Interviewer: A tryptophan on a loop marks this site on a nucleotidyltransferase domain-containing protein from a Chloroflexota bacterium.

The target sequence is: MAGKVIEIADPILAEIVRRLVDEFRPERIYLFGSRARGDATPDSDYDVLIVLDEPVERSYRYEQRASGVLWGIRWPVDVRVMSRDVFERKLSVVASLPATIGREGNLLYAA

The starting minibinder, 92 residues long, is: SVDDEIDRLYEIINKIFDELEEKIEDDPDIVDEAHQMYSNAVKELTRMQRERAELEEPSEEQDRRDRERLKRLLELVEKRKKELIEEYKELQ

How do the two meet?

Designer: The binder's first two helices gather around that tryptophan, W71, and its loop, and lie against a target helix carrying Y60, Q64 and S67. Every structure and binding effect here is predicted by computation, not measured in a laboratory.

Interviewer: What happens with D to W at position 7 and Y to D at position 38?

Designer: Predicted binding is far weaker, so the start remains the running best. Binder D7, in helix 1, hydrogen-bonds to target W71, while Y38, in helix 2, lies against target Q64 and S67 and bonds to the latter. The mutant cannot be placed reliably, so its contacts are unknown.

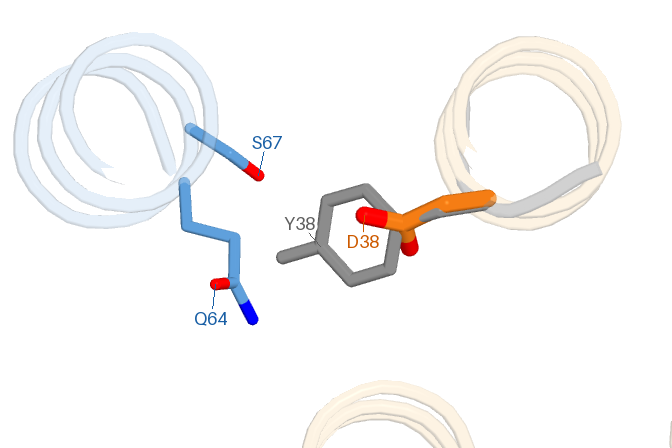
Y to D at position 38, overlaid on the earlier pose, with the old side chain gray, the new one orange, and target Q64 and S67 blue. The close-ups each come from a single predicted structure, whose polar contacts are dashed; the text goes by what most predictions agree on, which may be fewer bonds.

Interviewer: And Y to V at position 38, with L to I at position 45?

Designer: This mutant scores level with the start and is not kept. Valine only grazes target Q64 and cannot form tyrosine's bond to S67, while binder D18 loses its bond to Q64. In helix 2, isoleucine covers target W71 as leucine does. The contacts don't explain why the losses cost so little.

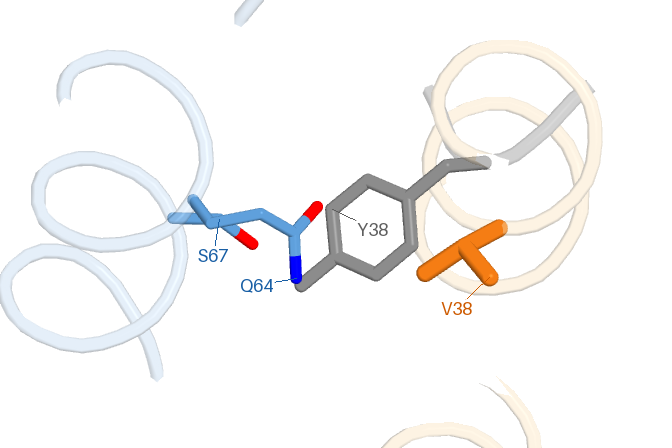
Y to V at position 38, beside target Q64 and S67.

Interviewer: What about T to V at position 46 and E to K at position 78?

Designer: The modelled interaction gets stronger, and both mutations enter the running best. In helix 2, T46 rests on target R74, W75 and P76. Valine keeps those and adds W71, although binder F17 leaves target Q64. Trading a hydroxyl for a methyl plausibly suits this tryptophan-rich loop. Binder position 78, in helix 3, has no lasting contact either way, but its contribution can't be separated.

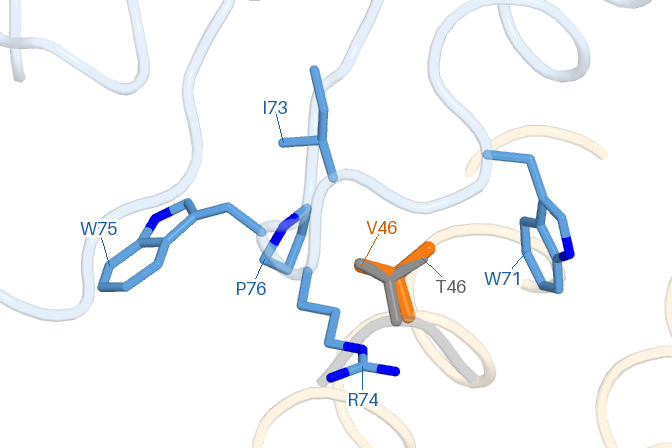
T to V at position 46, among target W71, I73, R74, W75 and P76.

Interviewer: How does it go with D to G at position 26 and K to E at position 89?

Designer: Predicted binding is essentially unchanged, and the running best stays. Glycine removes a salt bridge from the binder's loop to target R58, and binder A53 loses touch with target R74. Position 89, in helix 3, stays out of the interface. That salt bridge appears dispensable.

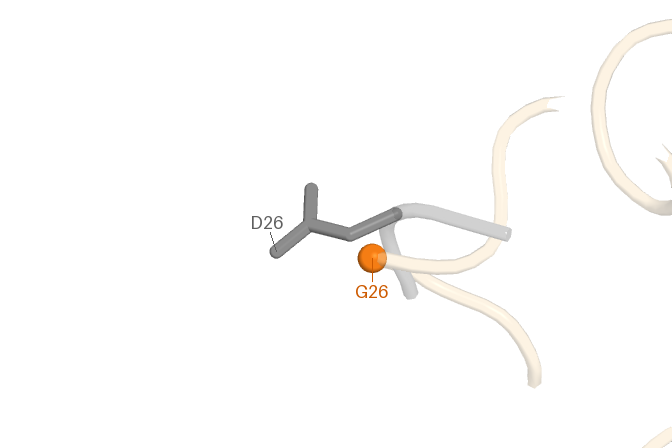
D to G at position 26, with the old binder overlaid on the new pose.

Interviewer: Take N to A at position 14 and E to P at position 25.

Designer: That scores below the running best. N14, in helix 1, hydrogen-bonds to target Q64, which alanine merely brushes. In the binder's loop, proline scarcely reaches target R58, where glutamate rests. Binder Y10 also loses its bond to target S67. Lost polar contacts or a stiffer loop could be responsible.

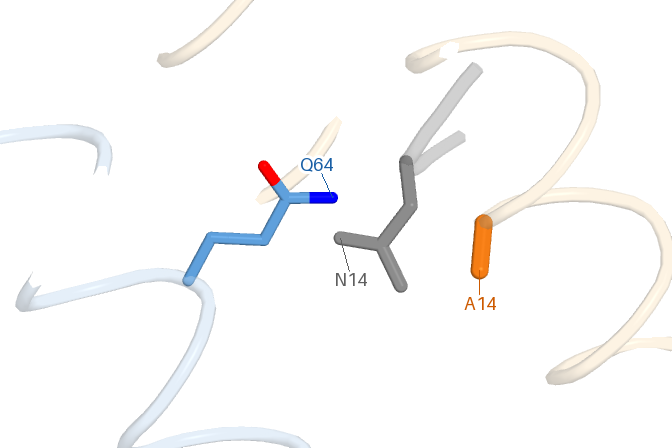
N to A at position 14, beside target Q64.

Interviewer: What comes of E to R at position 21 and S to E at position 39?

Designer: The modelled interaction gets much weaker, with no dependable placement. E21, in helix 1, lies on target R58 and Y60, makes a backbone hydrogen bond with R58 and pairs with R61. Another arginine there may be repelled. Likewise, S39 in helix 2 grazes target D78, so glutamate could bring two negative charges together.

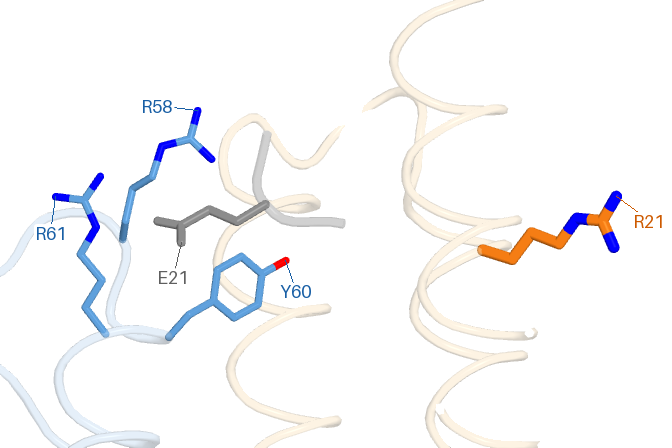
E to R at position 21, overlaid on the earlier pose near target R58, Y60 and R61.

Interviewer: And I to F at position 6, with R to V at position 50?

Designer: This mutant scores far below the running best. I6, in helix 1, sits against target W71, and R50, in helix 2, stretches along target R74 and W75. Phenylalanine might crowd W71 and valine might fall short, but without a trustworthy pose that is conjecture.

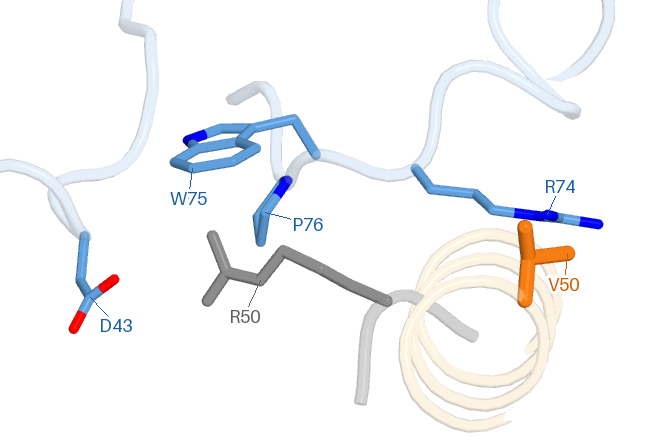
R to V at position 50, overlaid on the earlier pose near target D43, R74, W75 and P76.

Interviewer: What about V to L at position 31 and V to L at position 42?

Designer: Predicted binding is weaker. Both lie in helix 2. V31 nestles against target Y60, which leucine only skims. V42 lightly touches target S67 and W71, and leucine retains just S67. Binder F17 gains contact with target Y60 and Q64, but Y10 loses its bonds to target S67 and G68, and H35 leaves target E63. The longer side chains may shift the fit.

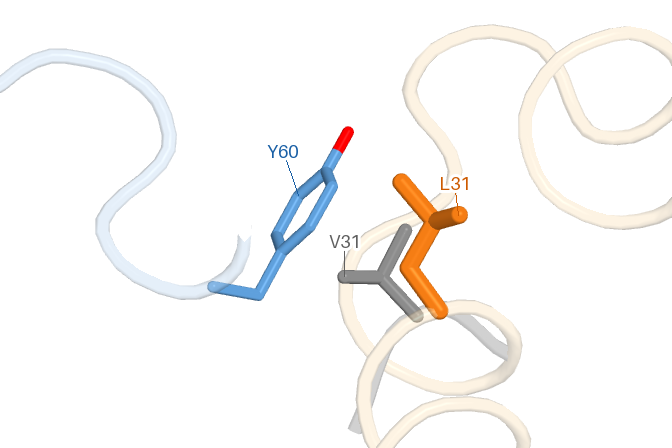
V to L at position 31 near target Y60, with the old binder overlaid on the new pose.

Interviewer: How do D to L at position 26 and R to Y at position 50 fare?

Designer: The modelled interaction gets weaker, and the binder sits differently. Position 26 trades its salt bridge with target R58 for contact with R103. Position 50 leaves target R74 and W75 to lie on Q64 and S67, bonding to the backbone of Q64 and G68. These new contacts apparently don't make up for the original arrangement.

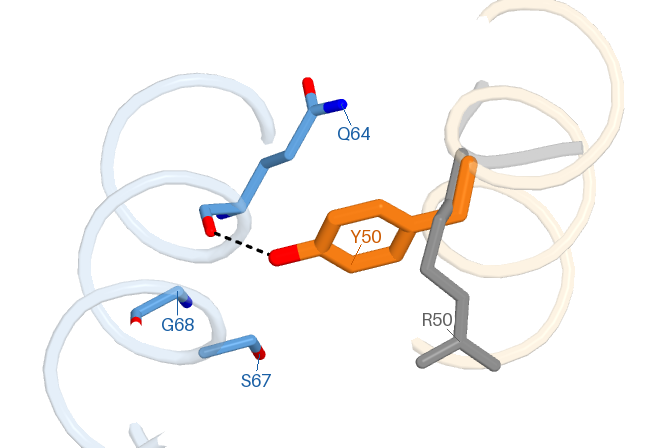
R to Y at position 50 near target Q64, S67 and G68, with the old binder overlaid on the new pose.

Interviewer: And D to Q at position 26, with L to Y at position 45?

Designer: Predicted binding is much weaker. Glutamine gives up the salt bridge to target R58, and tyrosine hardly meets target W71, which leucine covers. Binder I6 and D7 also lose W71, and Y10 its bond to target S67, despite new packing by binder N14 and K43. Since glycine is tolerated at 26, the likelier cause is a tyrosine too bulky for the space beside W71.

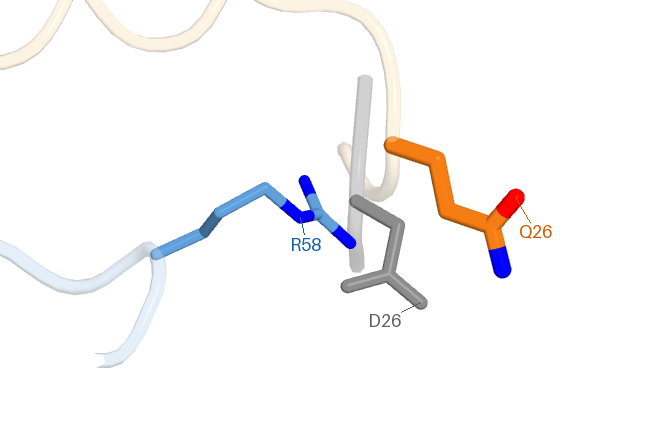
D to Q at position 26, beside target R58.

Interviewer: What follows from I to Y at position 24 and K to N at position 43?

Designer: The mutant scores below the running best. Position 24, in helix 1, loses its faint contact with target R58 and Y60. K43, in helix 2, forms a salt bridge with target D45 and leans on P76, whereas the shorter, neutral asparagine just grazes P76. Binder F17 gains packing, but Y10 loses its bond to target S67. Either mutation could contribute.

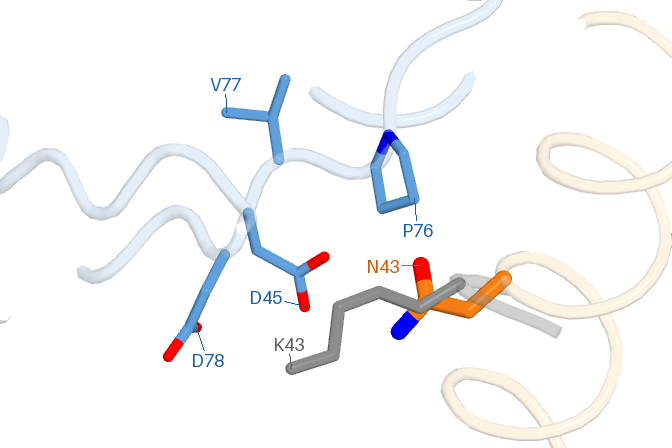
K to N at position 43, near target D45, P76, V77 and D78.

Interviewer: Consider I to W at position 6 and H to D at position 35.

Designer: The modelled interaction gets far weaker, and no reliable pose emerges. H35, in helix 2, lies against target Y60 and E63, so aspartate would remove a ring and put an acid near an acid. Tryptophan may overfill isoleucine's place beside target W71, consistent with the phenylalanine mutant, though neither mutation at 6 appears alone.

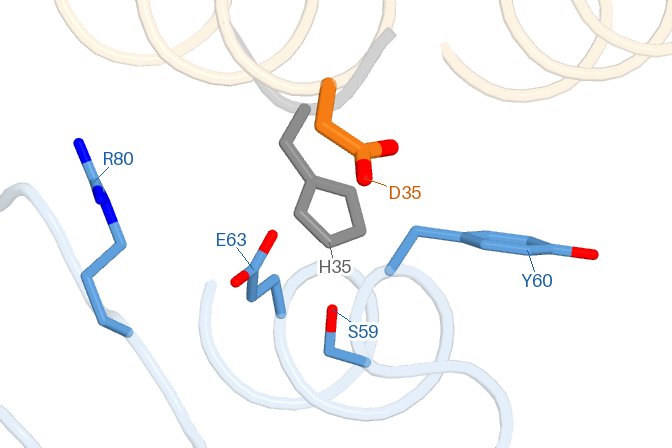
H to D at position 35, near target S59, Y60, E63 and R80.

Interviewer: What about D to G at position 7, with R to V at position 50?

Designer: Predicted binding is weaker. Glycine loses aspartate's hydrogen bond to target W71. Valine reaches target R74 but not W75, and binder V46 slips off R74. The same valine accompanies a larger drop when paired with phenylalanine at 6, which suggests that phenylalanine does harm of its own.

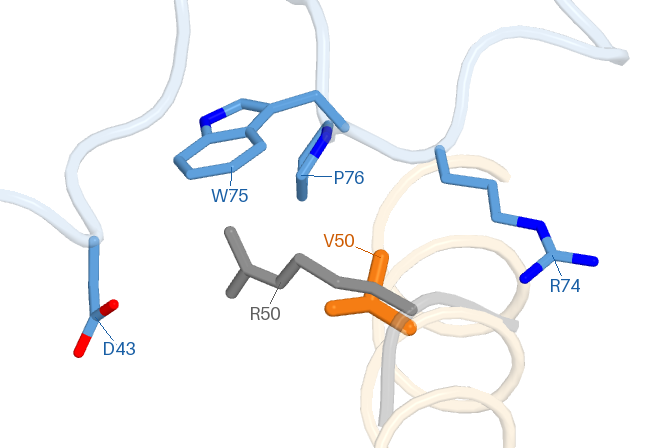
R to V at position 50, near target D43, R74, W75 and P76.

Interviewer: And Y to W at position 10, with R to F at position 47?

Designer: That scores far below the running best. In helix 1, tryptophan keeps tyrosine's contacts with target S67 and W71, but touches G68 without bonding to its backbone. In helix 2, phenylalanine loses both arginine's salt bridge to target D45 and its contact with P76. Target Y60 gains binder F17 and loses V31. The missing charge pair is a plausible cause, though not an isolated one.

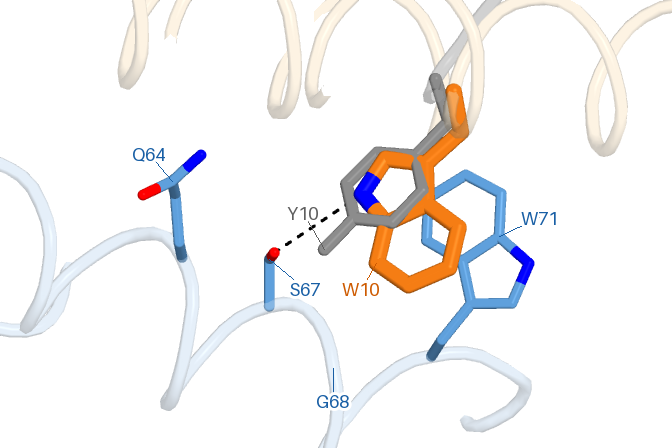
Y to W at position 10, among target Q64, S67, G68 and W71.

Interviewer: What happens with E to I at position 21 and K to E at position 23?

Designer: Predicted binding is far stronger, making this the running best. Both sit in helix 1. Isoleucine gives up glutamate's contacts with target R58 and R61 but stays on Y60. Binder F17 settles onto target Y60 and Q64, while Y38 stops packing against target S67. A more hydrophobic surround probably suits Y60's ring. Position 23 has no persistent contact before or after, yet its charge reversal may also matter.

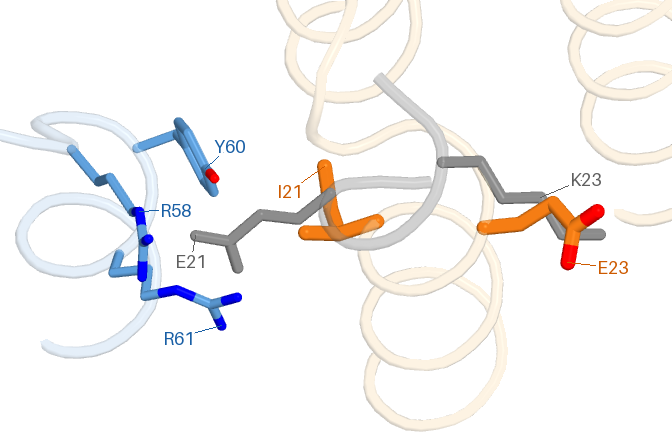
E to I at position 21 and K to E at position 23, with target R58, Y60 and R61.

Interviewer: How about D to L at position 18 and Y to T at position 38?

Designer: The modelled interaction gets weaker. Leucine, in helix 1, loses aspartate's hydrogen bond to target Q64. Threonine only brushes Q64 and lacks tyrosine's bond to target S67. Binder Y10, N14 and E25 lose polar links to target S67, Q64 and R58 respectively, though D26 gains R58 and Y60. The thinner network around Q64 may be to blame, but the tolerated valine at 38 argues against tyrosine's loss alone.

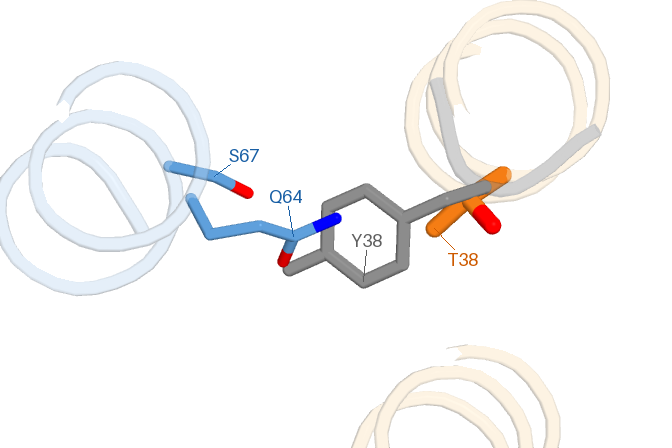
Y to T at position 38, beside target Q64 and S67.

Interviewer: Which design is best overall?

Designer: The one carrying E to I at position 21, K to E at position 23, T to V at position 46 and E to K at position 78. It scores far above the start, with a confidently predicted interface.

Its sequence is: SVDDEIDRLYEIINKIFDELIEEIEDDPDIVDEAHQMYSNAVKELVRMQRERAELEEPSEEQDRRDRERLKRLLELVKKRKKELIEEYKELQ

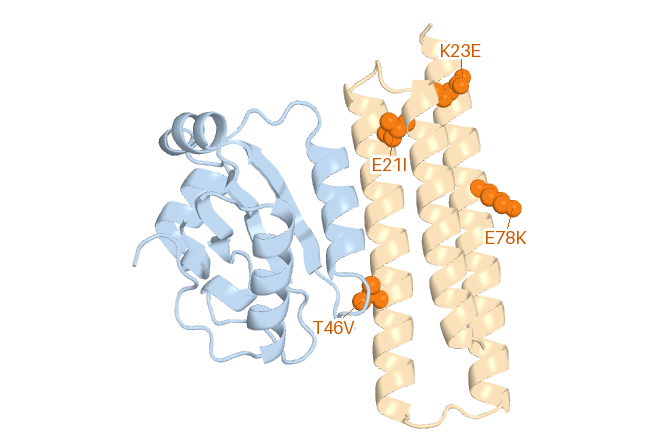
The final complex, with the target pale blue, the binder pale orange and side chains that differ from the start as orange spheres.

Interviewer: What does this target want from a binder?

Designer: The predictions favor snug hydrophobic cover for its aromatic residues. Binder I6, Y10, L45, V46 and Q49 surround target W71, with D7 supplying a hydrogen bond, while V46 and the long R50 reach W75. Binder F17, I21, V31 and H35 surround target Y60. Between these patches, they favor hydrogen-bonding side chains: binder N14 and D18 for target Q64, and Y10 for target S67 and G68, with Y38 seemingly more replaceable. Binder R47 provides a positive charge for target D45, and K43 rests on target P76.

Because the mutations come in pairs, lessons about single positions are inferences. Still, the predictions favor avoiding extra bulk at binder positions 6, 31, 42 and 45, keeping the long basic side chains at 43, 47 and 50, and placing no like charges opposite target R58, R61, E63 or D78.